# Fitting a helical minibinder to a GIY-YIG nuclease

How can a helix grip a surface that mixes flexible, charged side chains with tyrosine rings and the bare backbone of a glycine-rich loop? Charges need partners, rings need packing, and backbone groups need well-aimed hydrogen bonds. This site on a GIY-YIG nuclease family protein from Pyramidobacter poses all of these problems to a 94-residue minibinder.

Target sequence: MPDYYNYILRCADGTLYSGSTVDPHKRLAAHNAGRGGAYTRPRRPVRMIALWQWPDKSAAMSAECRVKRLTREEKLALIAGKISLPEGKRLPSARLPKAERARKNRASAAAENISKG

Starting binder: SEEEQEALTDALADLSGKFFKAVVARDLKETKKRAEDLIKFIRTQKISNEVLQDYYEDVRNDLDNISQDMPLSPETVKLFNEIKKAILEAMAAN

A model of the two together, with the target as the first chain:
Amino acid sequence: MPDYYNYILRCADGTLYSGSTVDPHKRLAAHNAGRGGAYTRPRRPVRMIALWQWPDKSAAMSAECRVKRLTREEKLALIAGKISLPEGKRLPSARLPKAERARKNRASAAAENISKG
Amino acid sequence: SEEEQEALTDALADLSGKFFKAVVARDLKETKKRAEDLIKFIRTQKISNEVLQDYYEDVRNDLDNISQDMPLSPETVKLFNEIKKAILEAMAAN
């Protein structure tokens, strides 16, 4: 089962953009290359400032819906961690997970981390 | 090849940009035309499922985020959904 991610981008004009993906690293690169979405293309460069991991698509889509209904101030509180998406796992946005192939290559390191957590 | 798939990604971005520009302009006739161009491209080109999956998320996110900026007619929302459906059908056919 692939993992699903929600993310928030900060666009060059300060606009907050929410989206979802199965590969956040590739997705951010695509946005900045002009291959992401038509909404963000004129608002480049973009930075990923929040990232969540979800075990299923339905939960990720539901969470994205909730995020999109938030005011800008509430989105900033969410980014800062003052409110949360309780069904999702917050991840560092500075170091993005790669596609499932890259995850498999890191499986032995992840196995050691799992024994700790 | 990877070069071919990058060219197809660039073409999708261009066609999607024209569609989205028509949506923003509230020009329903142009929006329909650009959606048809997009759907035809998706159906006729040999686009990898990796590119198609990324583009599916682009279309979905564009719809969700533009809907917050401006009201969309039911016809325009339907065109976004038709594009998404074409992407899923192309993935299934690969």

All structures and effects on binding here are a prediction model's plausible guesses, not measurements. Each mutant is made from the incumbent, the best design so far, and edits always refer to the binder.

## 1. Tyr56Met/Asp62Glu

Is Tyr56Met/Asp62Glu predicted to give a stronger binder, a weaker binder or no change?

A much weaker binder. In helix 3, binder Asp62 lies against the target's Gly37–Tyr39 loop and hydrogen-bonds to the backbone of Ala38 and Tyr39, while binder Tyr56 makes no lasting contact. The mutant has no reliable placement. Glutamate's extra methylene may misalign those bonds, although Met56 could also contribute.

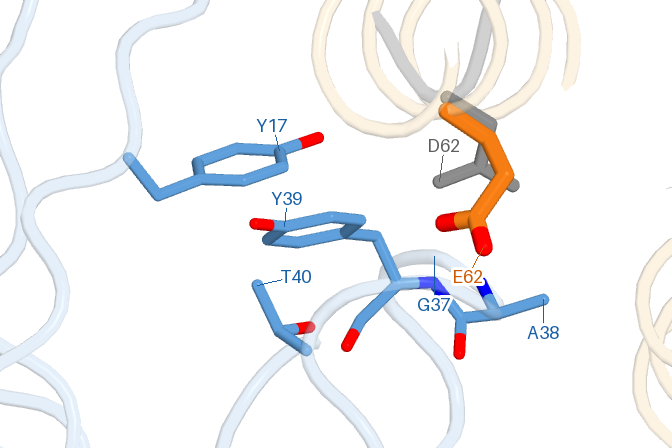
Asp62Glu, overlaid on the earlier pose, with the old side chain gray, the new one orange and target residues, including Gly37, Ala38 and Tyr39, blue. Each close-up shows one of several predicted models, with close polar atoms joined by dashes; only those that persist from model to model count as bonds in the text.

## 2. Asn61Thr/Asp69Leu

In the model, does Asn61Thr/Asp69Leu tighten or loosen the complex?

It loosens it greatly. Binder Asn61 rests on target Tyr17, and binder Asp69, farther along helix 3, packs against and hydrogen-bonds to target Tyr39. No convincing arrangement emerges after the edits. Leucine cannot supply that bond, and β-branched threonine suits helices poorly, so either may be responsible.

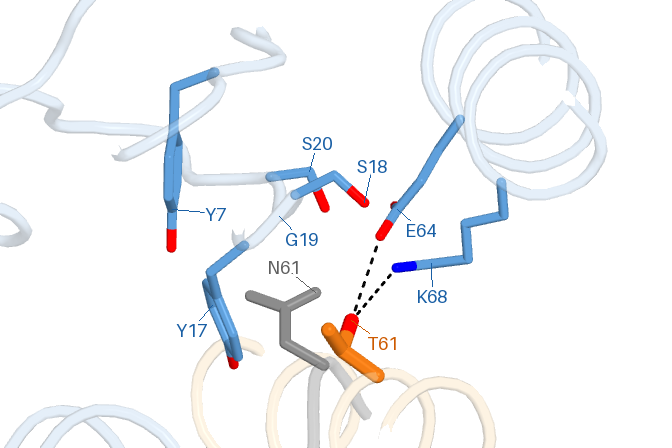
Asn61Thr with target Tyr17, Ser18, Gly19 and Ser20.

## 3. Asn61Leu/Asn65Lys

After Asn61Leu/Asn65Lys, is the binder expected to bind more or less avidly?

Far less avidly, it seems. Binder Leu61 keeps contact with target Tyr17 and adds Gly19. A helical turn away, binder Lys65 retains asparagine's packing against target Tyr17 and Tyr39 and hydrogen-bonds to the Leu16 backbone. These contacts do not explain the loss, though partly burying lysine's charge could be costly.

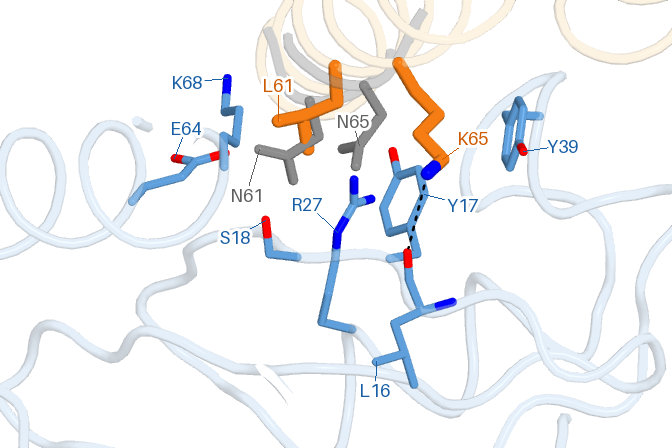
Asn61Leu/Asn65Lys with target Leu16, Tyr17 and Tyr39.

## 4. Asp64Thr/Ile66Tyr

Can you tell whether Asp64Thr/Ile66Tyr damages the interface?

Yes, predicted binding suffers badly. In helix 3, binder Asp64 forms a salt bridge with target Lys68, and binder Ile66 only grazes target Tyr39. The mutant cannot be placed with confidence. Lost charge pairing, threonine's branching or crowding by the new ring might each play a part.

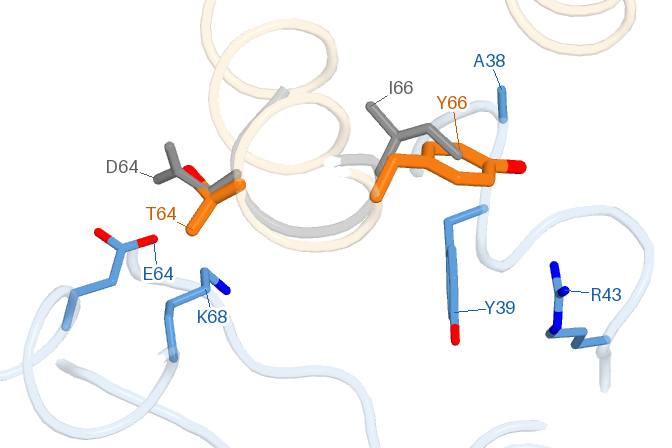
Asp64Thr/Ile66Tyr with target Tyr39, Glu64 and Lys68.

## 5. Gly17Glu/Asn61Asp

Where does Gly17Glu/Asn61Asp belong: stronger binder, weaker binder or no change?

Stronger binder, by prediction. In helix 1, binder Gly17 scarcely reaches target Ala38 and Arg41, whereas Glu17 lies along Arg41 and forms a salt bridge. Binder Asp61 stays against target Tyr17 and pairs with target Lys68, despite the like charge of target Glu64 nearby.

Binder Asp14 also gains a bridge to target Arg41, and binder Ile66 settles onto target Tyr39. Better charge matching plausibly helps, as may replacing a flexible helical glycine, but neither edit is tested alone. This mutant becomes the incumbent.

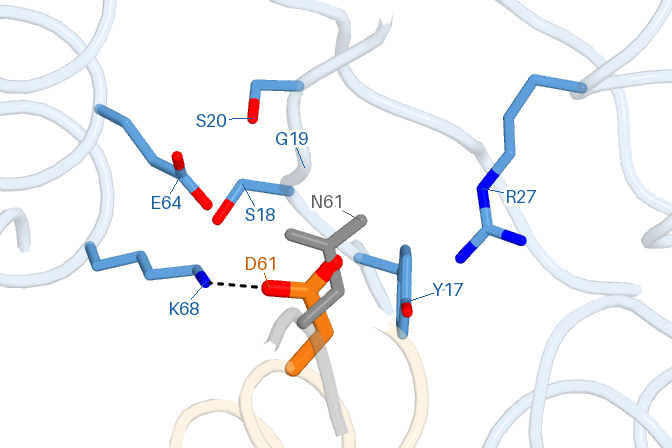
Asn61Asp with target Tyr17, Glu64 and Lys68.

## 6. Asp61Ser/Asp69Ile

Does Asp61Ser/Asp69Ile tighten or loosen the modelled complex?

It loosens it sharply. Binder Ser61 hydrogen-bonds to the target's Ser18 backbone but gives up the bridge to target Lys68. Binder Asp69 has a hydrogen bond to target Tyr39 and a salt bridge to target Arg43, while Ile69 merely brushes both. Removing these carboxylates probably costs more than serine's bond returns.

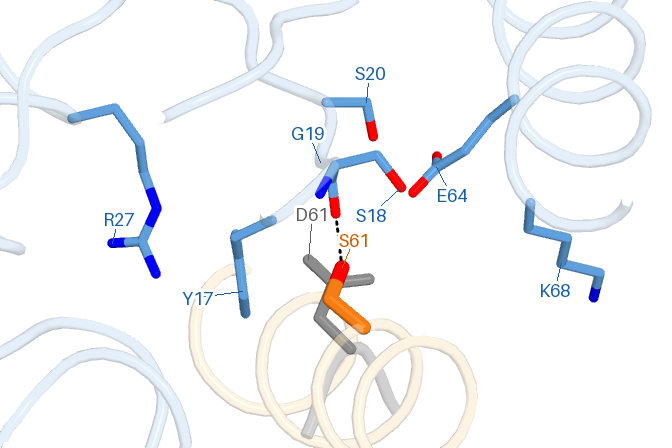
Asp61Ser with target Tyr17, Ser18 and Lys68.

## 7. Ile66Phe/Gln68Asp

With Ile66Phe/Gln68Asp, is computed binding more or less avid?

Much less avid. Binder Ile66 sits against target Tyr39, and binder Gln68 hydrogen-bonds to target Lys75 and the target's Lys68 backbone. The mutant finds no dependable binding position. Aspartate is shorter than glutamine and lacks its hydrogen-bond donor, while phenylalanine may crowd the tyrosine.

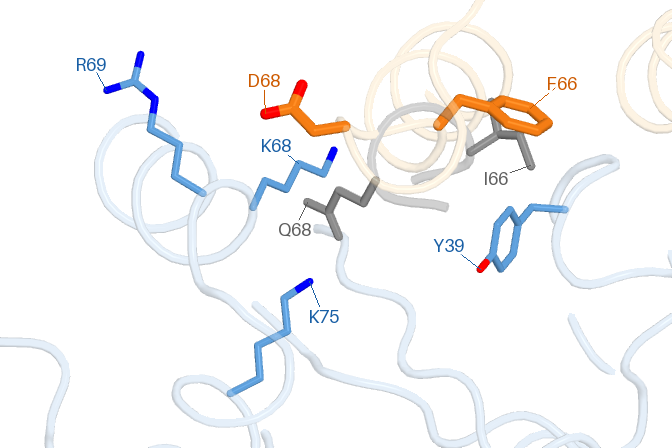
Ile66Phe/Gln68Asp, overlaid on the earlier pose, with target Tyr39, Lys68 and Lys75.

## 8. Tyr55Arg/Asp64Phe

Would you say that Tyr55Arg/Asp64Phe damages the interface?

No, predicted binding benefits. Binder Tyr55, in helix 3, has no stable partner, but Arg55 hydrogen-bonds to the backbone of target Arg35 and Gly36. Its long side chain, tipped with donors, suits exposed loop carbonyls. Binder Phe64 trades aspartate's bridge to target Lys68 for packing against target Glu64.

Elsewhere, binder Asp54 pairs with target Lys26 and binder Glu57 bonds to target Thr21, while binder Asp61 loses its bridge. The gains apparently outweigh the losses, though the credit cannot be divided. Both edits enter the incumbent.

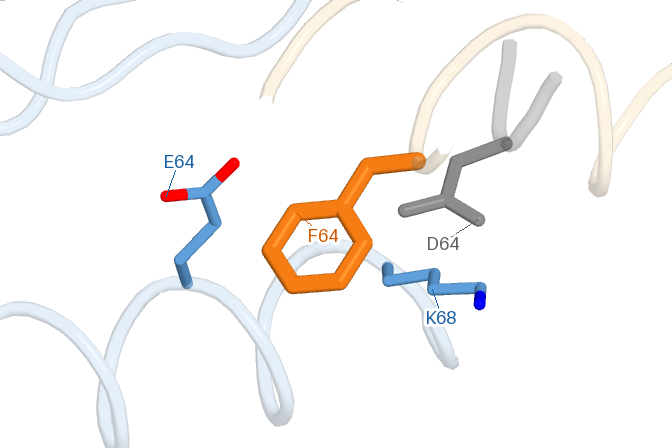
Asp64Phe with target Glu64 and Lys68.

## 9. Glu50Gln/Asp61Tyr

How would you sort Glu50Gln/Asp61Tyr: stronger, weaker or unchanged?

Far weaker in the model. Binder Glu50, early in helix 3, bridges to target Lys26 and Arg106, and neutral Gln50 holds neither. Binder Tyr61 spreads over the target's Tyr17–Gly19 strand and bonds to target Glu64, but lacks aspartate's bond to the Ser20 backbone. Binder Asp54, Arg55 and Glu57 also lose contacts, suggesting that the helix shifts.

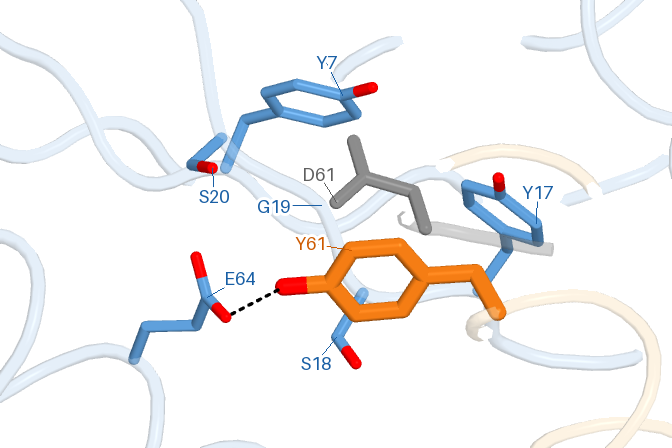
Asp61Tyr with target Tyr17, Ser18, Gly19 and Glu64.

## 10. Asn65Tyr/Ile66His

Is the computed complex tighter or looser with Asn65Tyr/Ile66His?

Much looser. Binder Tyr65 keeps asparagine's contacts, adding packing against target Lys68 and a bond to the target's Ser18 side chain. Binder His66 still meets target Tyr39. However, binder Asp54, Arg55 and Glu57 lose their respective bonds to target Lys26, Arg35 and Thr21. Accommodating bulk here may disturb the helix farther along.

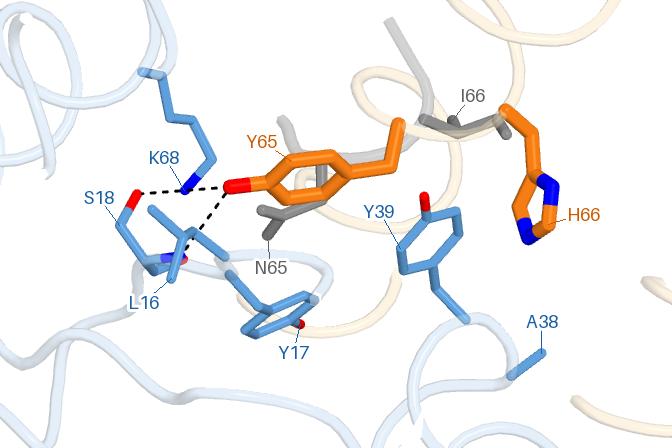
Asn65Tyr/Ile66His with target Tyr17, Ser18, Tyr39 and Lys68.

## 11. Glu17Gln/Asp69Trp

After Glu17Gln/Asp69Trp, does the binder hold on more or less avidly?

Less avidly, the prediction suggests. Binder Gln17 still leans on target Arg41 but has no salt bridge, and binder Trp69 still touches target Tyr39 without aspartate's hydrogen bond. Since packing survives at both sites, the missing polar interactions are the likely cause.

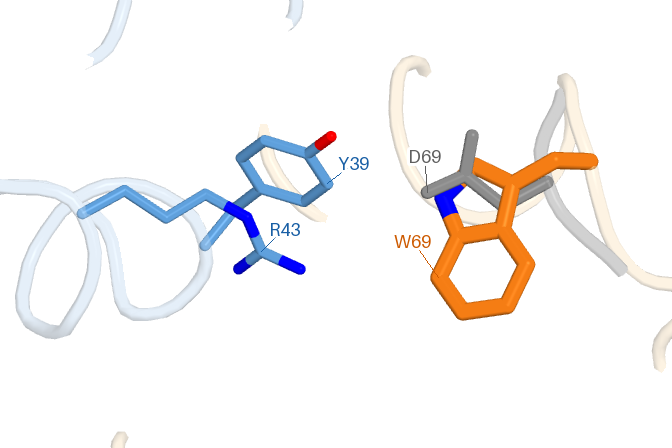
Asp69Trp with target Tyr39 and Arg43.

## 12. Ser16Glu/Glu17Asp

Does Ser16Glu/Glu17Asp damage the interface?

No, predicted binding roughly holds. Binder Asp17 preserves the packing and salt bridge with target Arg41, so either acid seems adequate. Binder Glu16, like serine, hardly meets the target. Binder Asp14 loses its bridge, while binder Leu88 and Met91 gain contact with target Asn113 and Ile114. The incumbent stays as it is.

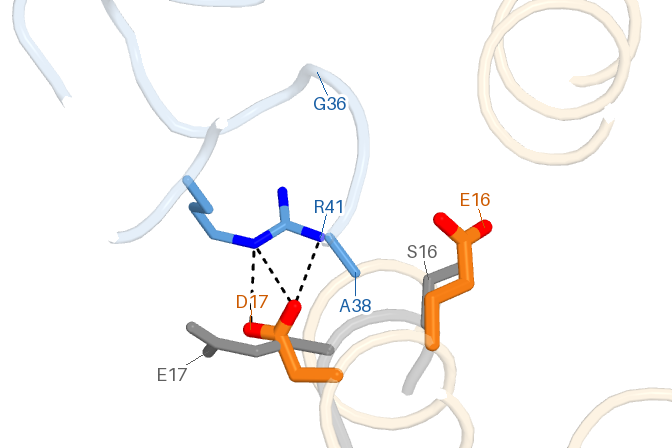
Ser16Glu/Glu17Asp with target Gly36, Ala38 and Arg41.

## 13. Asp10Glu/Asp62Glu

Which bin fits Asp10Glu/Asp62Glu: stronger, weaker or no change?

Much weaker, as computed. Binder Asp10, in helix 1, pairs with target Arg35, and binder Asp62 grips the target's Ala38–Tyr39 backbone. Both edits preserve charge, yet the mutant's position becomes uncertain. Asp62Glu also appears in mutant 1, which suggests that length matters at 62, although neither mutant isolates it.

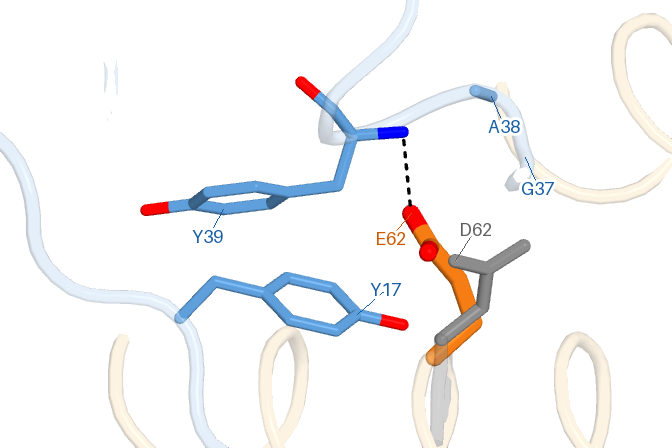
Asp62Glu with target Tyr17, Gly37, Ala38 and Tyr39.

## 14. Asp58Asn/Phe64Leu

In the model, does Asp58Asn/Phe64Leu tighten or loosen the complex?

It loosens it substantially. In mid-helix 3, binder Asn58 stays against target Gly36 and Gly37, but loses aspartate's bridge to target Arg27 and switches its backbone partner from Gly37 to Arg35. Binder Leu64 meets target Lys68 instead of Glu64. Binder Asn65 and Asp69 also lose interactions with target Tyr39, so the cost may be spread across the interface.

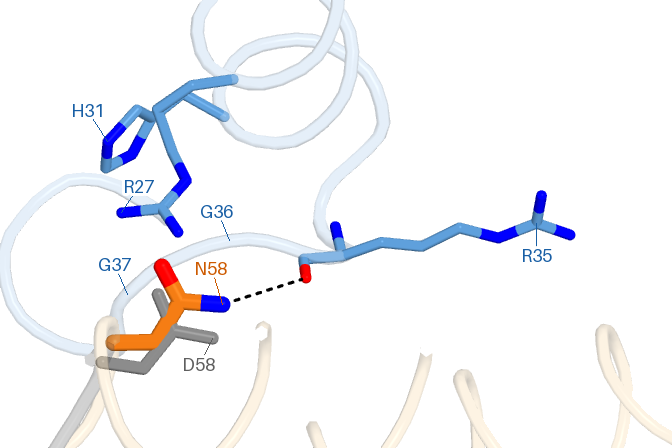
Asp58Asn with target Arg27, Arg35, Gly36 and Gly37.

## 15. Asp54Trp/Asp69His

Should Asp54Trp/Asp69His bind more or less avidly?

Far less avidly, according to the model. Binder Trp54 covers target Lys26, Arg27 and Ala30 but sacrifices the bridge to Lys26. Binder His69 keeps its bond and packing with target Tyr39, though binder Asn65 slips off that ring. Losing acids opposite a basic surface plausibly outweighs the added packing.

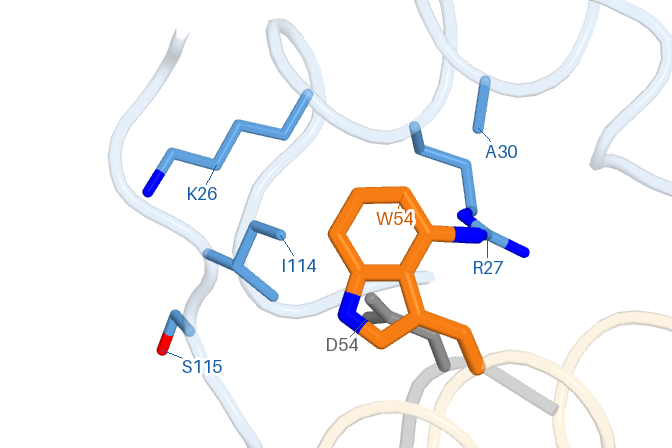
Asp54Trp with target Lys26, Arg27 and Ala30.

## 16. Thr9Glu/Asn65Ile

Can you judge whether Thr9Glu/Asn65Ile damages the interface?

Yes, binding is expected to suffer severely. Binder Thr9, in helix 1, rests on target Arg35. Binder Asn65 touches target Tyr17 and Tyr39 and bonds to the Ser18 backbone. The mutant yields no trustworthy complex. Isoleucine cannot make that bond, which is a possible cause, but Glu9 may share the blame.

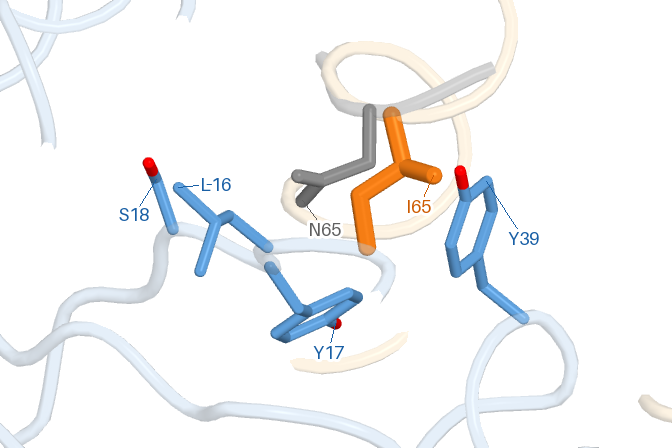
Asn65Ile, overlaid on the earlier pose, with target Tyr17, Ser18 and Tyr39.

## 17. Asp58Tyr

Does Asp58Tyr give a stronger binder, a weaker binder or no change?

A stronger binder is predicted. Binder Tyr58 replaces the salt bridge to target Arg27 with a hydrogen bond. It keeps contact with target Gly36 and Gly37 and adds packing against Arg27 and His31. The bond to the Gly37 backbone disappears, as does binder Glu57's hold on target Thr21.

This lone edit earns the credit, probably because its ring covers more surface while its hydroxyl preserves a polar link. Lost charge alone therefore seems a poor explanation for mutant 14. Tyr58 joins the incumbent.

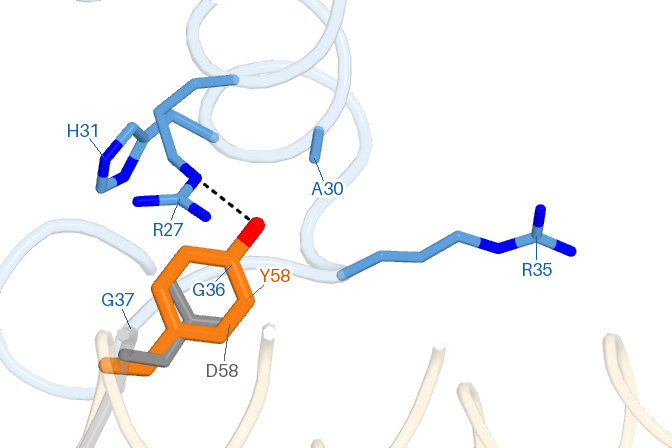
Asp58Tyr with target Arg27, His31, Gly36 and Gly37.

## What this target wants

The best design carries Gly17Glu/Tyr55Arg/Asp58Tyr/Asn61Asp/Asp64Phe. Its interface is confidently modelled, and its predicted binding is far better than the starting binder's.

Final binder: SEEEQEALTDALADLSEKFFKAVVARDLKETKKRAEDLIKFIRTQKISNEVLQDRYEYVRDDLFNISQDMPLSPETVKLFNEIKKAILEAMAAN

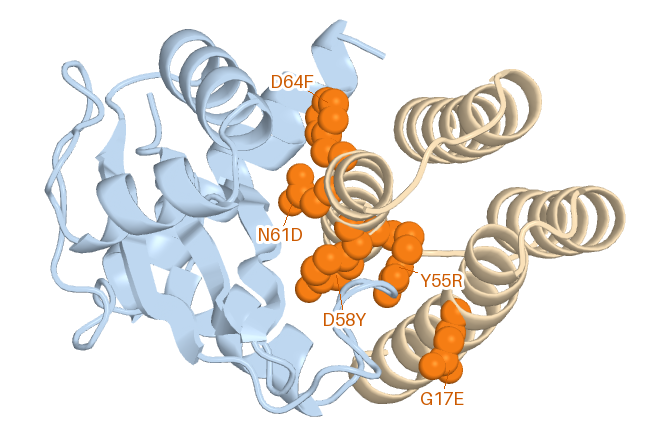
The final complex, with the target pale blue, the binder pale orange and side chains that differ from the start as orange spheres.

The predictions favor acids facing the target's basic residues. In helix 1, binder Asp10 meets target Arg35, while binder Asp14 and either acid at 17 suit target Arg41. In helix 3, binder Glu50, Asp54 and Glu57 face the target's Lys26–Arg27 patch.

Helix 3 carries most of the interface. There the predictions favor short polar side chains: binder Asp61, Asp62 and Asn65 for the target's backbone, and Asp69 for target Tyr39. Binder Ile66 adds nonpolar packing, and Gln68 supplies longer-reaching hydrogen bonds. Larger residues fit selected binder positions: tyrosine at 58 and, as a pair, arginine at 55 and phenylalanine at 64, which ends up against target Lys68.

With the caution that paired edits blur blame, the predictions disfavor lengthening binder Asp62, replacing Asn65, putting rings at 66, or removing the acids at 50, 54, 61 and 69. Extra packing generally does not pay when it disrupts these polar contacts.